# Substitutions in a minibinder against the AP180A ENTH domain

The target was the ENTH domain of clathrin coat assembly protein AP180A from Saccharomyces cerevisiae.

Target sequence: MTTYFKLVKGATKIKSAPPKQKYLDPILLGTSNEEDFYEIVKGLDSRINDTAWTIVYKSLLVVHLMIREGSKDVALRYYSRNLEFFDIENIRGSNGSASGDMRALDRYDNYLKVRCREFGKIKKDY

Starting binder sequence: MTKDEIRLVLAGSDVLEEDFKHWEAELKKSDSKKAAKSILKALKEAMKDNRASQKKLKKELAQ

All structures and outcomes below were predicted by a model and, however plausible, remain untested by experiment.

## Helix 2 and its neighboring loop

The first design changed A to F at position 46, in binder helix 2, where alanine had rested against target R107. It scored level with the starting sequence, which remained the parent. The ring kept that contact and reached target Y111, but the added surface brought no evident benefit.

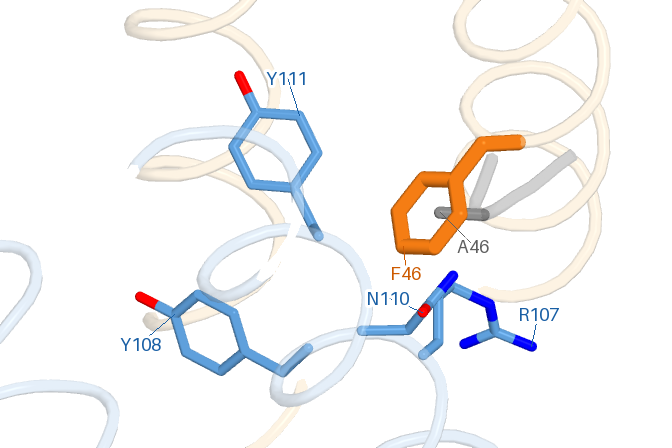
A to F at position 46, with the old side chain in gray, the new one in orange, and target R107, Y108, N110 and Y111 in blue. Here and below, any dashes link polar atoms that lie close in one sampled model; the text follows the consensus of the predictions, so the two can differ.

The next design paired A to F at position 46 with S to N at position 32, a loop site that had no stable target partner. It probably scored below the parent sequence and was set aside. Binder F46 again met target R107 and Y111, while the backbone of N32 hydrogen-bonded to target D125. Neither contact explained a decline.

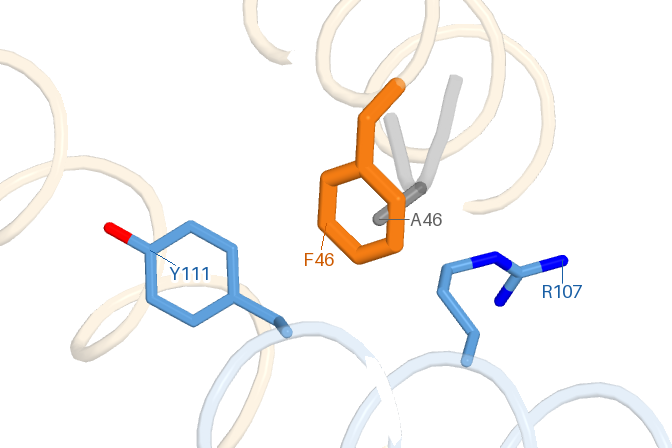
A to F at position 46, beside target R107 and Y111.

Near the start of helix 2, A to Q at position 35 replaced a methyl group that lay against target I122. This design scored above the parent sequence and took its place. Glutamine only grazed target K121 and I122, so the reason was unclear, although a longer side chain may have suited this edge of the site.

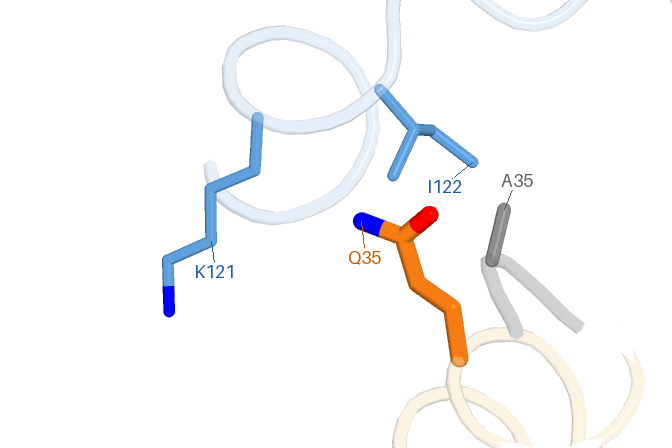
A to Q at position 35, beside target K121 and I122.

A to F at position 46 was then tried in the new parent sequence, where the alanine touched target N110 and Y111. Here it was expected to hurt and was not kept. The ring met only N110, binder E18 lost its salt bridge to target R68, and binder D19 lost its hydrogen bond to target H64. Extra bulk on helix 2 may have disturbed helix 1 in this background.

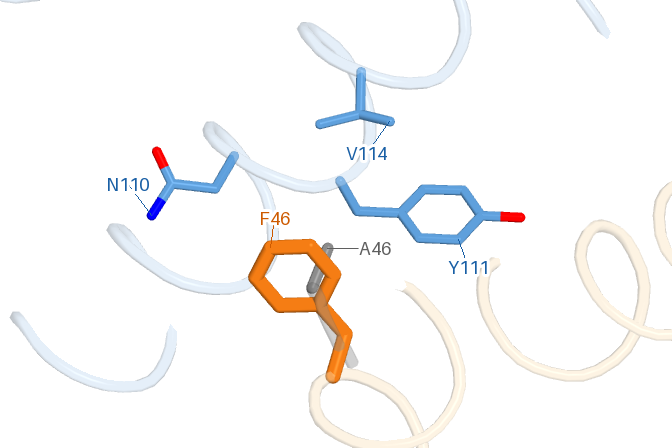
A to F at position 46, beside target N110, Y111 and V114.

Further along the helix, N to Y at position 50 removed an asparagine that leaned on target R107. The design scored about the same as the parent sequence, which was retained. Tyrosine brushed target Y57 and the binder shifted, exchanging contacts near its N terminus in what appeared to be an even trade.

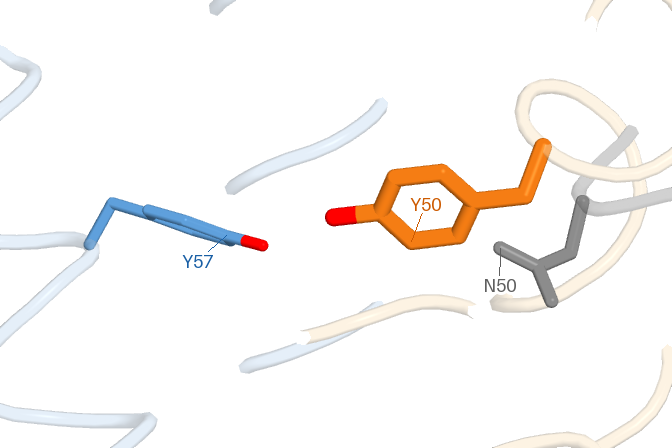
N to Y at position 50, beside target Y57.

## Helix 1 and the surrounding surface

One design combined G to Y at position 12 with S to Y at position 53. The glycine had made glancing contact with target Y57, L61 and Y108, and the serine with target R107. The pair scored far below the parent sequence and was dropped. Binder Y12 pressed against target P18, P19 and L61, while binder Y53 hydrogen-bonded to target D101 and lay on A104 and R107. Meanwhile, binder L8 came away from target S16 and K58. A ring in place of glycine could have wedged helix 1 out of position, though neither substitution was tested alone.

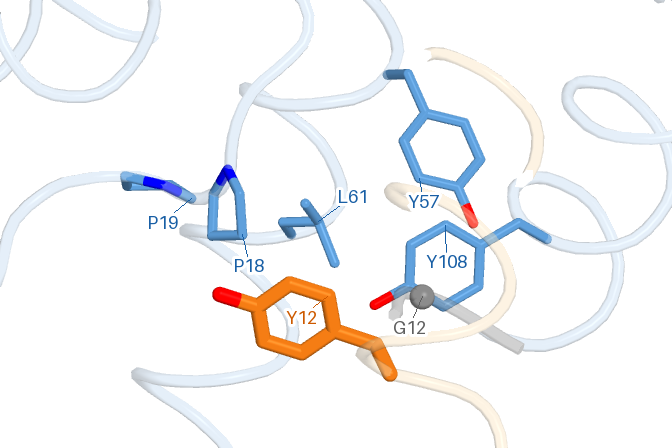
G to Y at position 12, among target P18, P19, Y57, L61 and Y108.

M to H at position 1 came with D to E at position 31, both in loops. The methionine had touched target G100 and D101, whereas the aspartate had no regular partner. Together they were expected to make little difference and were not kept. Binder H1 held no lasting contact, and E31 met target Y126 through packing and a backbone hydrogen bond. The binder shifted, perhaps balancing losses at one end with gains at the other.

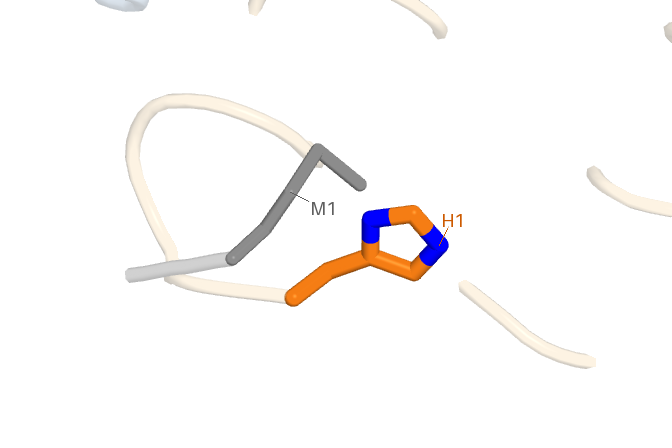
M to H at position 1, with no target residue near enough to be drawn.

E to L at position 26 altered a helix 1 residue that made no consistent contact with the target. The design scored alongside the parent sequence, which stayed in place. Leucine found no partner either, which probably explained why removing the charge mattered so little.

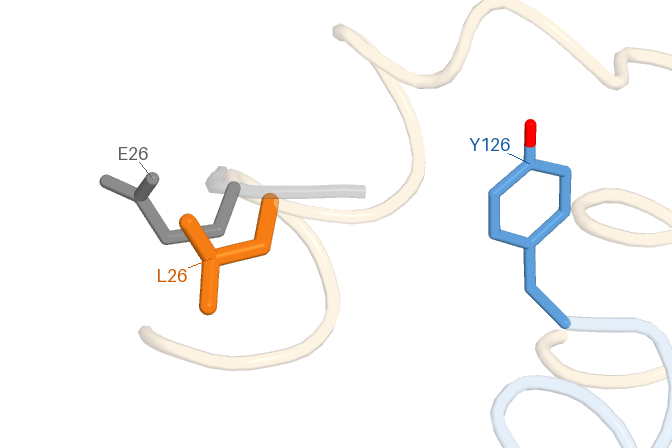
E to L at position 26, with target Y126.

D to E at position 19 lengthened a well-connected side chain. The aspartate had packed against and hydrogen-bonded to target H64 and Y111, and had formed salt bridges with target R68 and R115. The substitution was expected to hurt greatly and was rejected. Glutamate kept the hydrogen bonds and the bridge to R68, but the bridge to R115 disappeared and the binder moved. Since the charge was unchanged, the extra methylene group was the likely cause.

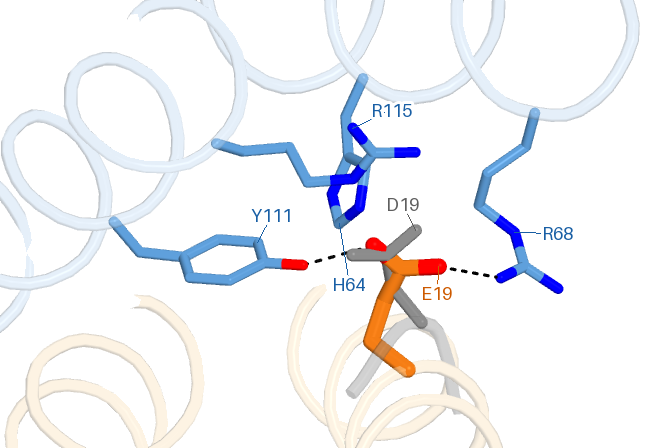
D to E at position 19, among target H64, R68, Y111 and R115.

The following design made two substitutions, F to M at position 20 and W to Y at position 23. The phenylalanine's backbone had hydrogen-bonded to target Y111, and the tryptophan had rested on target R115. The result roughly matched the parent sequence and was not carried forward. Methionine packed against Y111 without the hydrogen bond, and tyrosine still covered R115, suggesting that other large side chains could supply similar packing.

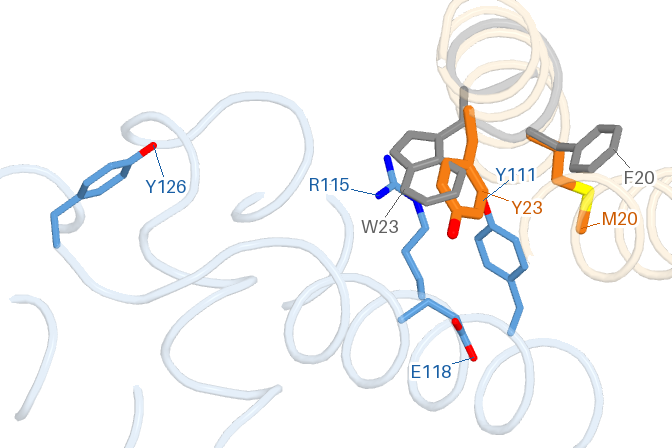
F to M at position 20 and W to Y at position 23, near target Y111, R115, E118 and Y126.

## Around target Y111 and the nearby arginines

H to E at position 22 was combined with A to Q at position 42. The histidine had lacked a stable partner, and the alanine had only skimmed target V114. Scoring above the parent sequence, this design became the new parent, with Q35 retained. Binder E22 formed a salt bridge with target R68, and Q42 hydrogen-bonded to target R117. Binder W23 also gained packing on target Y111 and V114. An acid and an amide are both natural partners for arginine, so either substitution or both could have supplied the gain.

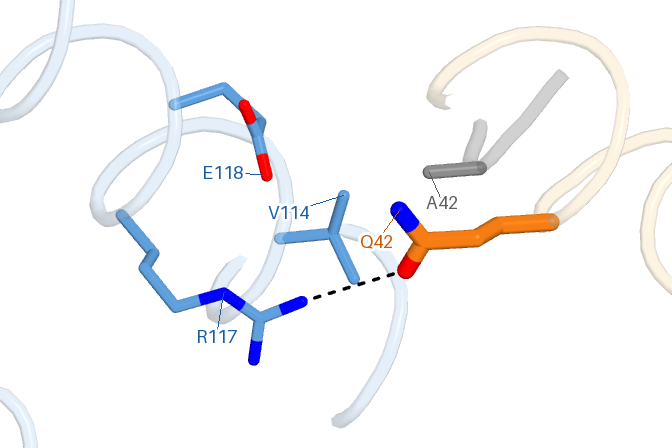
A to Q at position 42, beside target V114, R117 and E118.

In this background, D to E at position 19 was tried again. The aspartate had bridged target R68 and R115, hydrogen-bonded to Y111 and touched H64. The design scored far below the parent sequence and was discarded. This time glutamate kept both bridges and the hydrogen bond, but binder V15 left target L61, and binder F20 lost its backbone bond to target Y111. The longer acid apparently could be accommodated only at a cost to the surrounding fit.

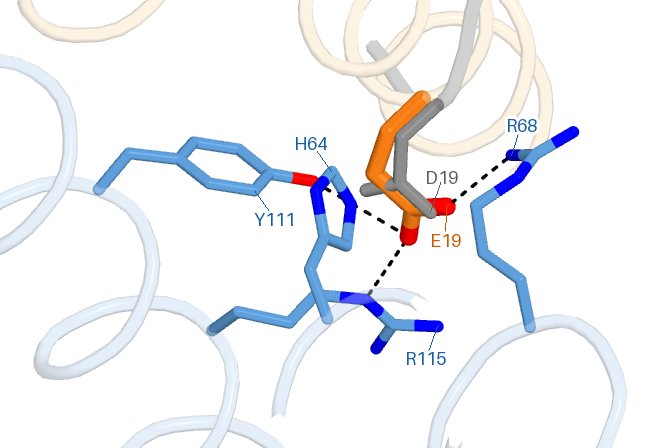
D to E at position 19, with target H64, R68, Y111 and R115.

F to Y at position 20 added a hydroxyl to a residue that lay against target Y111 and hydrogen-bonded to it through the backbone. The substitution was expected to help, and it joined the parent sequence. Tyrosine made the same contacts, so they did not explain the gain. A subtle adjustment elsewhere may have contributed, as binder A11 reached target P18, binder A46 met target R107, and binder Q35 hydrogen-bonded to the backbone of target E118.

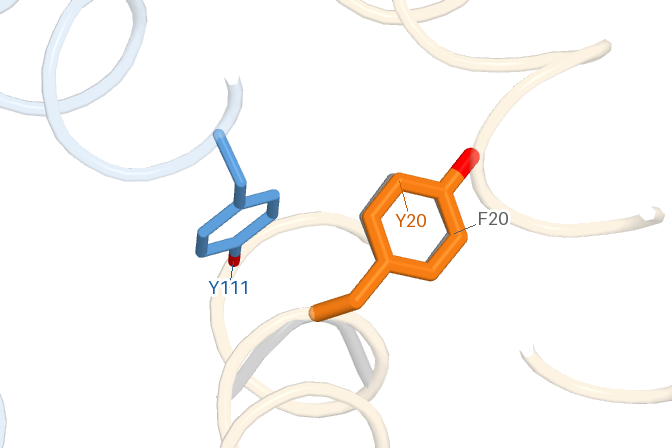
F to Y at position 20, beside target Y111.

## The patch at target W53 and Y57

V to F at position 9 was introduced with G to D at position 12. The valine had rested on target W53, with its backbone hydrogen-bonded to target Y57, and the glycine had lightly touched target Y57, L61 and Y108. The pair was expected neither to help nor to hurt, and the parent sequence stood. Binder F9 packed against target W53, Y57 and A104, while D12 hydrogen-bonded to target Y57 and Y108. These gains may have been offset by binder L8 withdrawing from target S16 and T54.

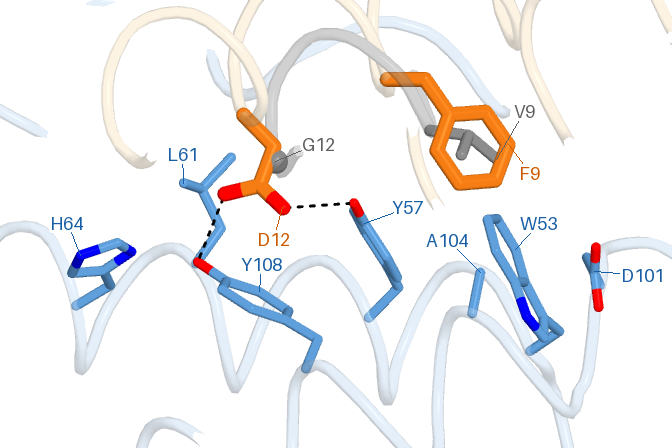
V to F at position 9 and G to D at position 12, near target W53, Y57, A104 and Y108.

Another design joined L to Y at position 8 with M to I at position 47. The leucine had nestled among target S16, W53, T54, Y57 and K58, and the methionine had touched target Y111. It scored far below the parent sequence and went no further. Binder Y8 hydrogen-bonded to the backbone of target I14 and S16 but lost W53, while binder I47 had no lasting contact. Poorer packing on either target aromatic ring could have been responsible.

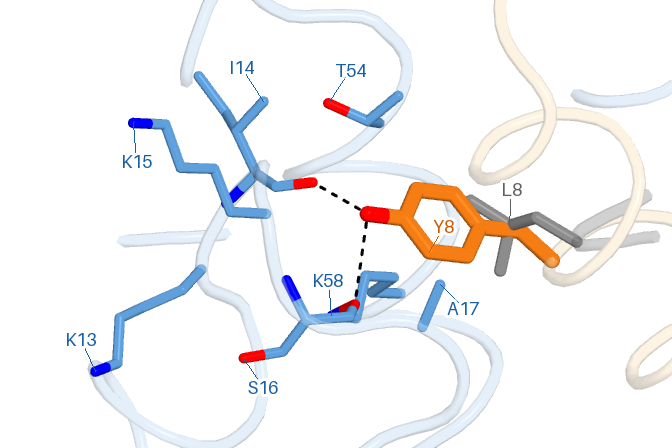
L to Y at position 8, near target I14, S16, A17, T54 and K58.

## The center and edges of the interface

Y to M at position 20 was next paired with A to F at position 46. The tyrosine had engaged target Y111, and the alanine target R107. The design scored on a par with the parent sequence and was not adopted. Methionine kept the packing on Y111 but not the backbone bond, and phenylalanine spread over target N110, Y111 and V114. The two effects might have cancelled, or both might have been small.

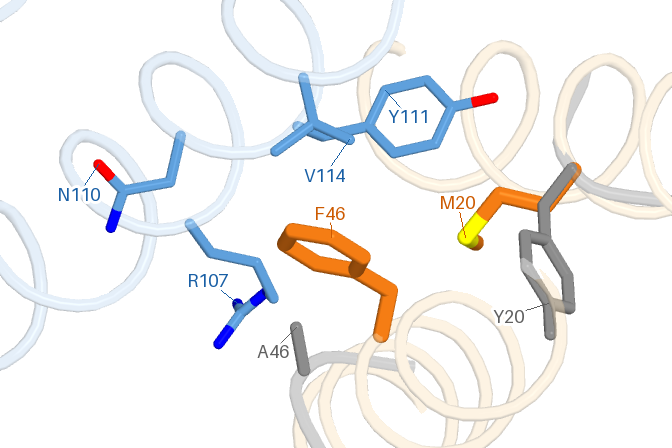
Y to M at position 20 and A to F at position 46, near target R107, N110, Y111 and V114.

V to F at position 9 was then made alone, replacing the valine that contacted target W53 and Y57. It was expected to hurt severely, so valine stayed. Phenylalanine preserved the backbone bond to Y57 but lost the packing on W53, and binder L8 and A11 parted from target T54 and P18, respectively. Because the same substitution had been neutral alongside binder D12, that aspartate appeared to have compensated, perhaps by anchoring helix 1 to target Y57 and Y108.

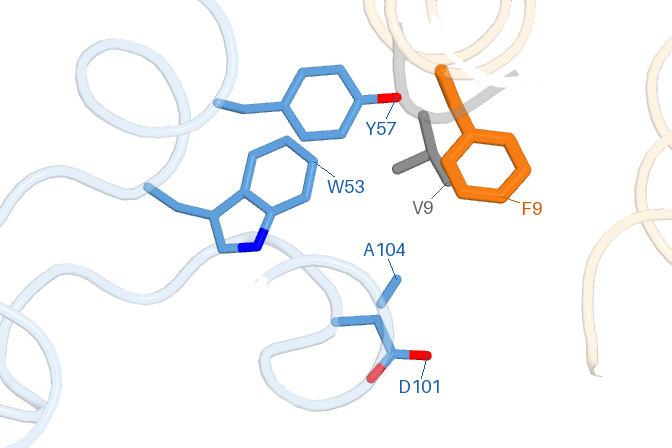
V to F at position 9, near target W53, Y57, D101 and A104.

E to D at position 22 shortened an acid that paired with target R68. This design scored about even with the parent sequence, which kept its glutamate. Aspartate still formed the salt bridge, although binder E18 lost its own bridge to the same arginine. Length seemed to matter much less here than at position 19.

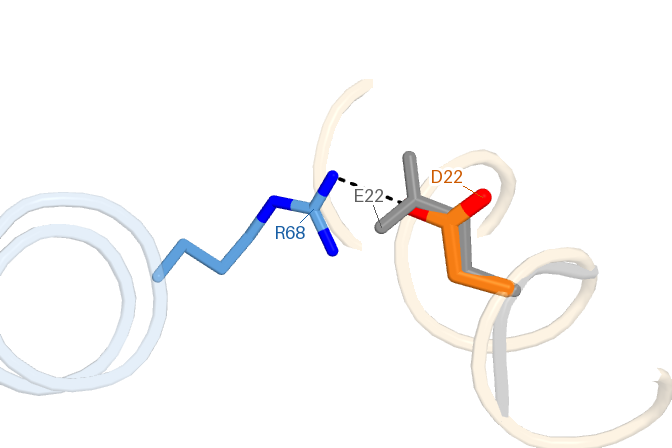
E to D at position 22, beside target R68.

Q to L at position 35 replaced a glutamine that hydrogen-bonded to the side chain and backbone of target E118 and touched I122. Little change was expected, and the parent sequence was kept. Leucine gave up those bonds and packed against target K121 and I122. Its similar standing suggested that reach beyond alanine mattered more than polarity.

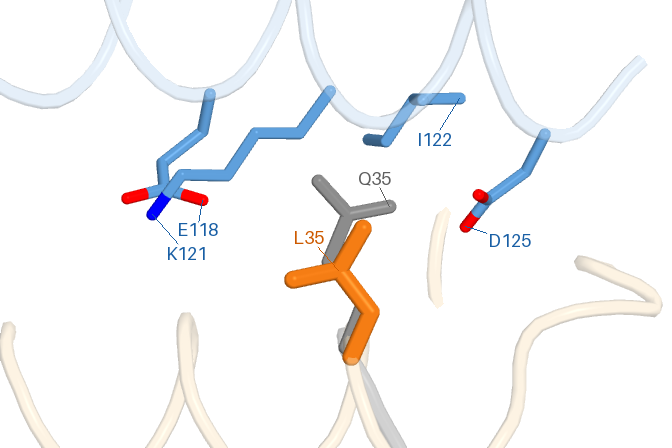
Q to L at position 35, near target E118, K121, I122 and D125.

## The whole interface

The best design carried A to Q at position 35, H to E at position 22, A to Q at position 42 and F to Y at position 20. It scored far above the starting sequence, and its interface was predicted with confidence.

Final binder sequence: MTKDEIRLVLAGSDVLEEDYKEWEAELKKSDSKKQAKSILKQLKEAMKDNRASQKKLKKELAQ

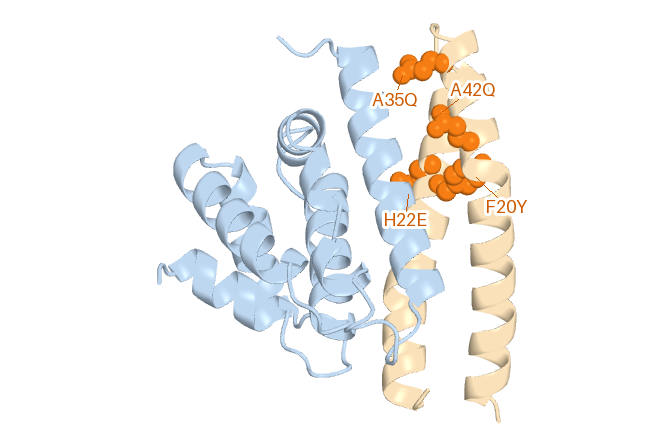
The final complex, with the target in pale blue, the binder in pale orange and the substituted side chains as orange spheres.

The predictions favored an acidic patch on binder helix 1. At its center, a short aspartate at position 19 bridged target R68 and R115 and hydrogen-bonded to Y111, supported by binder E18 and an acid of either length at position 22. Binder L16, Y20, W23, L43 and M47 surrounded target Y111 with large nonpolar surfaces, and tyrosine was preferred to phenylalanine at position 20. Toward target W53 and Y57, the favored design kept the aliphatic binder residues L8 and V9.

On helix 2, the predictions favored glutamine at position 35, with leucine about equal. Polar side chains faced the target's arginines: binder Q42, tested only together with E22, met R117, while binder D49 and N50 met R107.

The clearest predicted liabilities were glutamate at position 19 and phenylalanine at position 9 without D12. Tyrosines at positions 12 and 53 together, and Y8 together with I47, were also strongly disfavored. Phenylalanine at position 46 never appeared in an improved design, even when it touched more of the target.